An arginine projects from a short helix of the target, a flavin oxidoreductase from Actinomycetes. That helix and the loops near it form the site for a helical minibinder of 71 residues. All structures and binding outcomes described here come from computation, not measurement.

Target sequence: MSPETTTITTAPTTAPAARRPTDADGLLDRETFAALFRRHPAGVAVITLTDGIRPIGFTATSVISVSAQPAVLAFSINDTSSAWPALSRSATVTVNLLAADQRQLSTVFATSGIDRFAQVDWHQLPTGEPVLYGTAGWISGRILERVPAGGSHVVIVAADRAQLSHEEPLVYRNRTYHHLLEYEI

Starting binder, the first running best: SPPTMQDVGSAFMSMSKYAKHLTKEEKEEFFEKFEELAEEYNENEEKGGPIDPELQAKMQELYDALMEALQ

## Variant 1: E39Y

E39, on the binder's second helix, forms a salt bridge with target R175. Is the E39Y variant predicted to be a poorer binder than the running best?

Result: No, it is predicted to be about equivalent, and it is not kept. Y39 only grazes R175, and binder E45 loses contact with target S112, so neither original interaction appears essential.

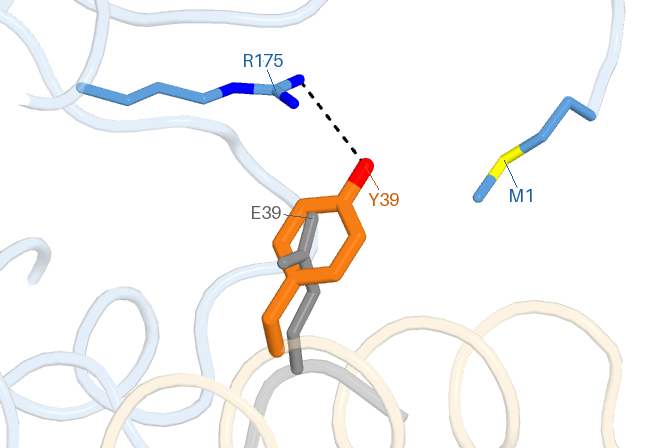
E39Y beside target R175, with the old side chain gray, the new one orange and target residues blue. Throughout, dashed lines are the polar contacts of just the one model drawn; the text goes by what most predictions agree on, which may be fewer bonds.

## Variant 2: M13K

M13, on the binder's first helix, rests against target V108 and Q119. Does M13K make the modelled binder stickier?

Result: No, it is predicted to be far less sticky, and it is dropped. No reliable bound arrangement emerges. A likely reason is that lysine brings a charge against the nonpolar V108, where methionine sits comfortably.

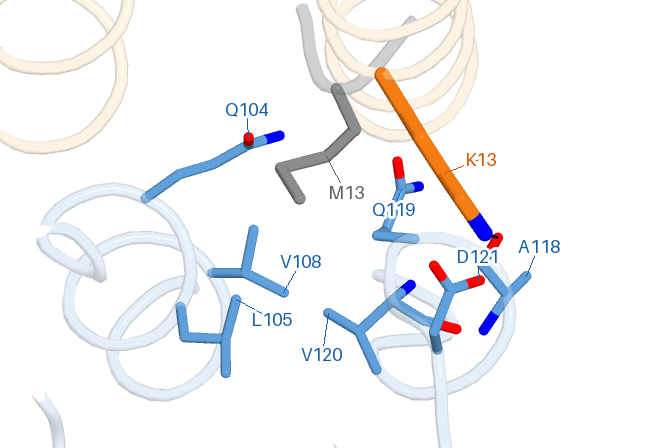
M13K among target residues including Q104, L105, V108 and Q119.

## Variant 3: N42D

Binder N42, on the second helix, hydrogen bonds to the backbone of target A110 and S112, and to the S112 side chain. Should a designer worry about N42D?

Result: Yes, binding is predicted to worsen, so N42 stays. D42 keeps the side-chain bond but loses those to the backbone, and binder E45 leaves S112. Aspartate lacks the amide's hydrogen bond donor, and its charge may sit badly near backbone carbonyls.

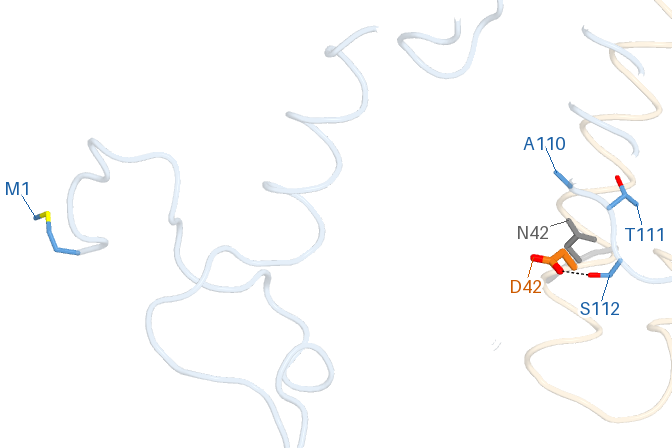
N42D beside target A110, T111 and S112.

## Variant 4: N42Q

N42Q lengthens the same binder amide that bonds to target A110 and S112. Is this variant expected to bind more poorly than the running best?

Result: No, predicted binding is about the same, and the running best stands. Q42 hardly reaches S112. Binder F12 moves from target Q104 to T107, binder F34 gains target T111, and binder E35 hydrogen bonds to T107, while binder M5 loses target T111 and I114. These changes may offset one another. Since the backbone bonds can go without a clear penalty, aspartate's charge may be the larger problem in N42D.

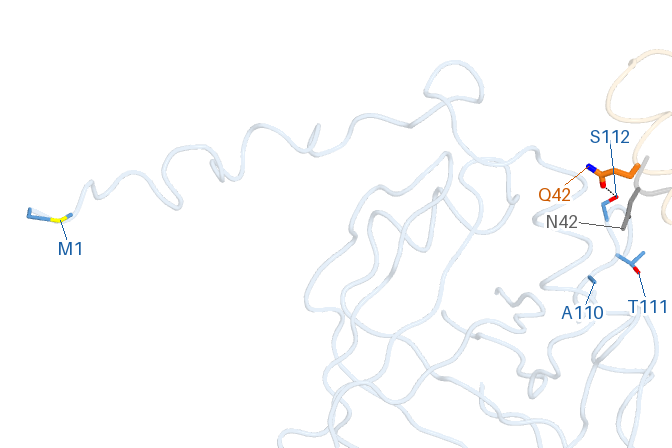
N42Q beside target A110, T111 and S112.

## Variant 5: E28Y

E28, on the binder's second helix, makes a salt bridge with R103, the target's helical arginine. Does E28Y make the binder stickier in the model?

Result: No, it is predicted to be less sticky, and it is set aside. Y28 lies against R103, binder E35 gains target T107, and binder E45 loses target S112. Ring packing probably cannot make up for the lost charge pair.

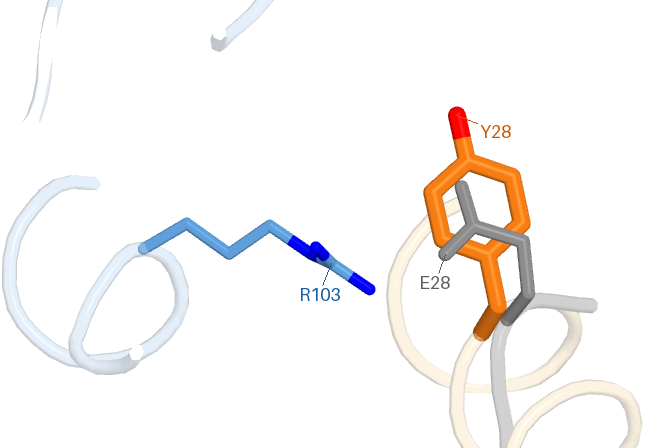
E28Y next to target R103.

## Variant 6: F31W

Binder F31, on the second helix, nestles against target R103, Q104 and Y177. Is F31W cause for concern?

Result: Yes, computed binding weakens, and the mutation is not kept. W31 still meets R103 and Q104 but trades Y177 for target T107. Binder M5 loses target T111, and binder E45 loses target S112. The bulkier ring may nudge the binder out of its seat.

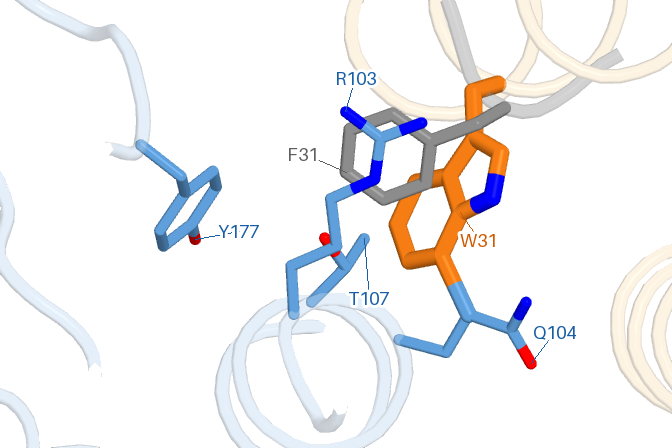
F31W among target R103, Q104, T107 and Y177.

## Variant 7: E28F

E28F puts a nonpolar ring in place of the binder glutamate that pairs with target R103. Is this variant predicted to be a poorer binder than the running best?

Result: Yes, it is a poorer binder in the prediction, so E28 stays. F28 leans on R103, with the same changes elsewhere as in E28Y. Both rings fall short, which suggests that negative charge is what counts here.

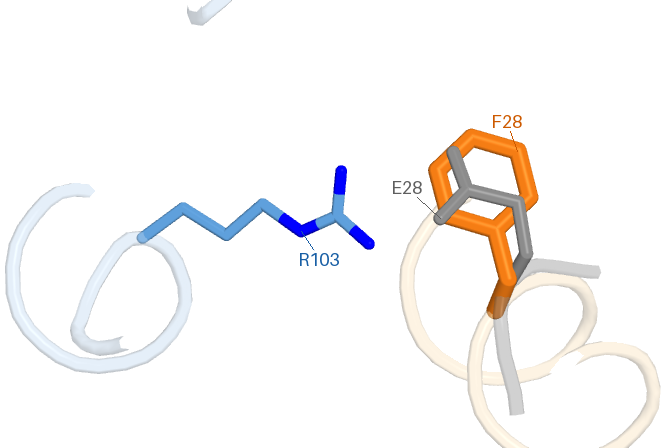
E28F next to target R103.

## Variant 8: F34L

F34, on the binder's second helix, sits against target T107. Does F34L make the modelled binder stickier?

Result: No, it is predicted to be far less sticky, and it is discarded. The binder cannot be placed with confidence, so there are no new contacts to interpret. Leucine is also hydrophobic, so the ring's size or flat shape probably matters, either against the target or within the binder's fold.

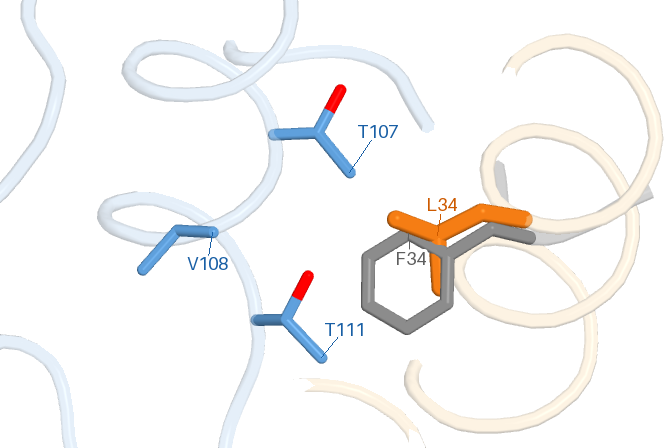
F34L near target T107, V108 and T111.

## Variant 9: M5L

Binder M5, early in the first helix, touches the target loop residues T111 and I114. Should a designer worry about M5L?

Result: Yes, binding is predicted to worsen greatly, and M5 stays. How this variant sits on the target is uncertain. Branched leucine may not fit where flexible methionine does. Losing the loop contacts seems an incomplete explanation, because N42Q loses them too with little effect.

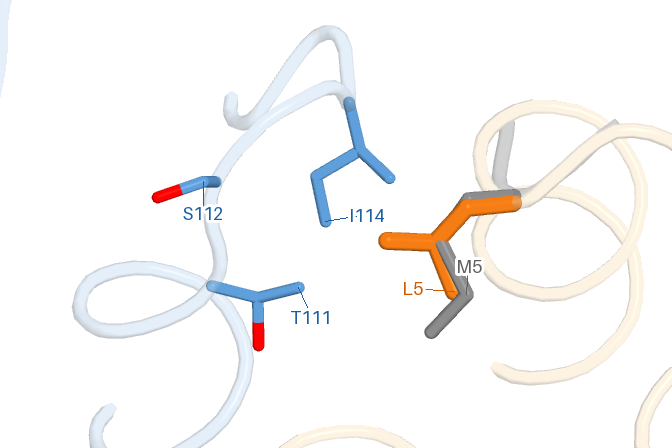
M5L near target T111, S112 and I114.

## Variant 10: E35D

Binder E35, on the second helix, only brushes target T107 and Y177. Is the E35D variant expected to bind more poorly than the running best?

Result: Yes, predicted binding is poorer, and the mutation is dropped. D35 forms a salt bridge with target R103 and a hydrogen bond with T107, but the binder shifts. Binder M13 takes over target T111 and I114 from binder M5, while binder Y41 gains T111 and binder Q6 loses I114. The shorter acid may make its bonds at the expense of the overall fit.

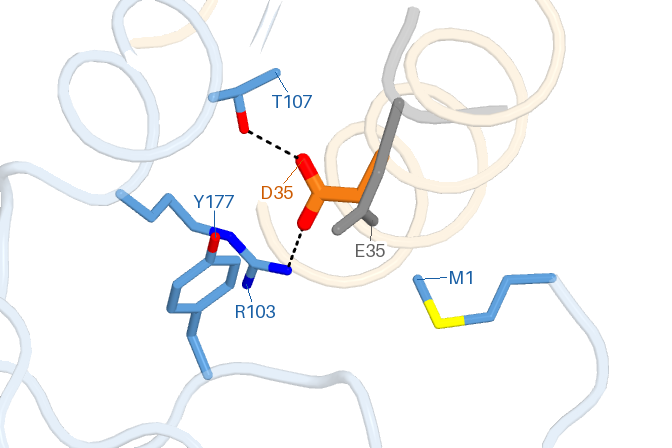
E35D with target R103, T107 and Y177.

## Variant 11: E39W

E39W swaps the binder glutamate that pairs with target R175 for a large ring. Does it make the binder stickier in the model?

Result: No, it is predicted to be about equally sticky, and it is not kept. W39 scarcely meets R175, and binder E45 loses target S112. As with tyrosine, this position seems to contribute little.

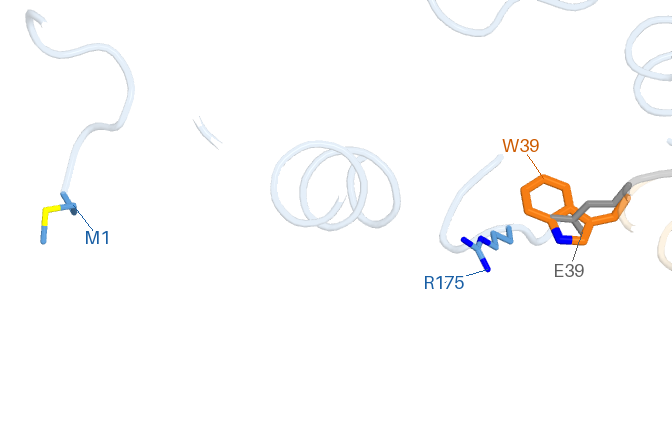
E39W beside target R175.

## Variant 12: F31Y

F31Y adds a hydroxyl to the binder ring that lies against target R103, Q104 and Y177. Is it cause for concern?

Result: No, it is predicted to enhance binding greatly, and this variant becomes the running best. Y31 itself rests only on R103, but nearby binder E35 now forms a salt bridge with R103 and presses against target T107 and Y177. The benefit may be indirect, with tyrosine helping to bring the arginine and glutamate together.

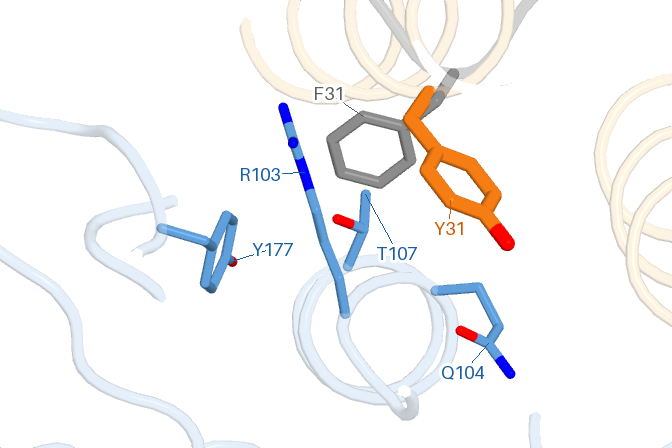
F31Y among target R103, Q104, T107 and Y177.

## Variant 13: S10N

Binder S10, on the first helix, hydrogen bonds to target Q119 through both backbone and side chain. Is the S10N variant predicted to be a poorer binder than the running best?

Result: No, it is a better binder in the prediction, and S10N joins F31Y in the running best. N10 lies against Q119 without those bonds, and binder S14 also loses its hydrogen bond to Q119. The larger side chain may cover the glutamine better, but the contacts do not clearly explain the gain.

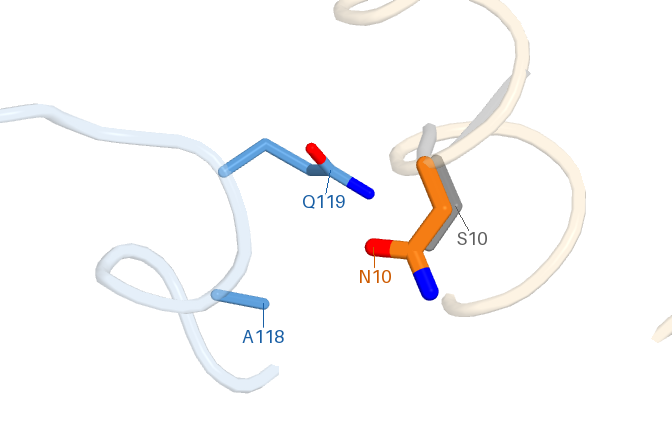
S10N beside target A118 and Q119.

## Variant 14: Y31F

Binder Y31 rests on target R103, and Y31F removes its hydroxyl with N10 in place. Does this make the modelled binder stickier?

Result: No, it is predicted to be far less sticky, so Y31 stays. F31 touches target R103 and Y177, but the salt bridge between binder E35 and R103 disappears. That bridge comes and goes with the hydroxyl, supporting the idea that tyrosine helps to organize it.

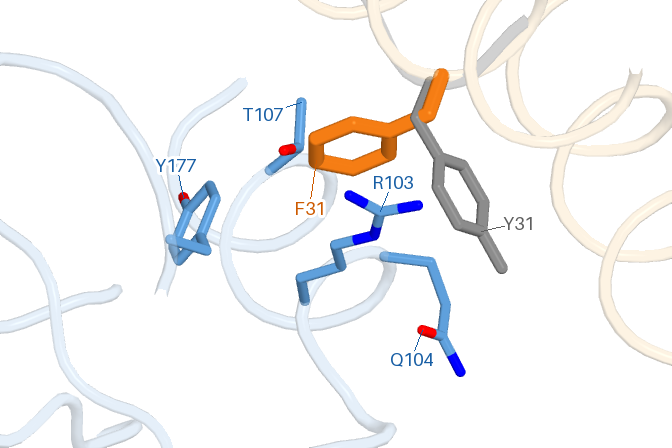
Y31F among target R103, Q104, T107 and Y177.

## Variant 15: E28D

E28D shortens the binder acid that pairs with target R103. Should a designer worry about it?

Result: No, it seems to leave predicted binding alone, and the running best keeps E28. D28 preserves the salt bridge, and binder E39 gains one with target R175. Set beside the aromatic variants, this suggests that charge matters more than length at position 28.

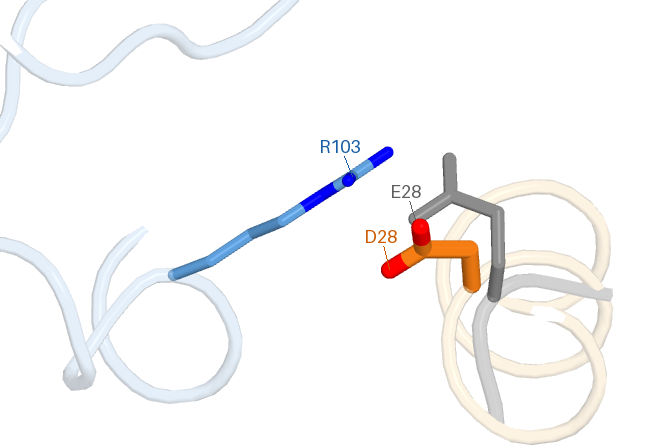
E28D next to target R103.

## Variant 16: S14K

Binder S14, on the first helix, now makes only glancing contact with target Q119. Is the S14K variant expected to bind more poorly than the running best?

Result: No, it is predicted to bind better, and it becomes the running best. K14 settles against Q119, probably because its long side chain spans a gap that serine leaves open.

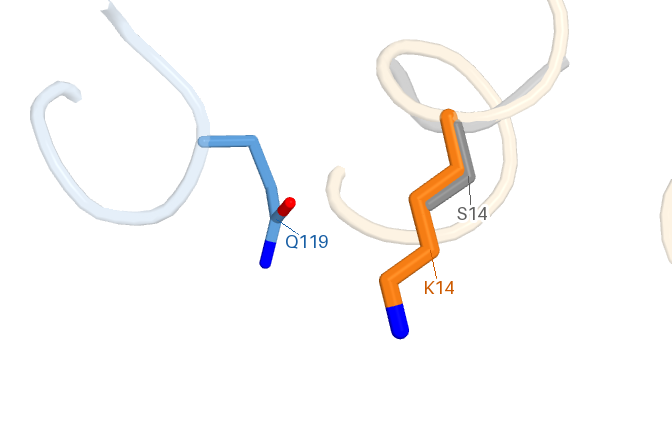
S14K beside target Q119.

## The overall best

The best variant carries S10N, S14K and F31Y. It is predicted to bind far better than the start, and its interface is modelled with confidence.

Its sequence: SPPTMQDVGNAFMKMSKYAKHLTKEEKEEFYEKFEELAEEYNENEEKGGPIDPELQAKMQELYDALMEALQ

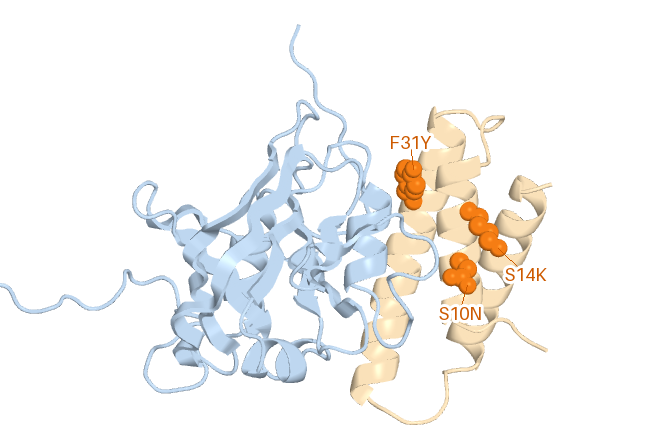
The whole final complex, with the target pale blue, the binder pale orange and the side chains that differ from the start as orange spheres.

## What this target wants from a binder

Around target R103, the predictions favor tyrosine at binder position 31, an acid of either length at 28 and glutamate at 35. Along target T107, V108 and the following loop, they favor phenylalanine at binder position 34, methionines at 5 and 13, and a neutral amide at 42. Against target Q119, asparagine at binder position 10 and lysine at 14 each do better than serine. Binder position 39 tolerates large rings in place of its acid.

The predictions most strongly disfavor lysine at binder position 13, leucine at 5 or 34, and loss of the hydroxyl at 31. They also count against tryptophan at 31, aromatic rings at 28, and aspartate at 35 or 42.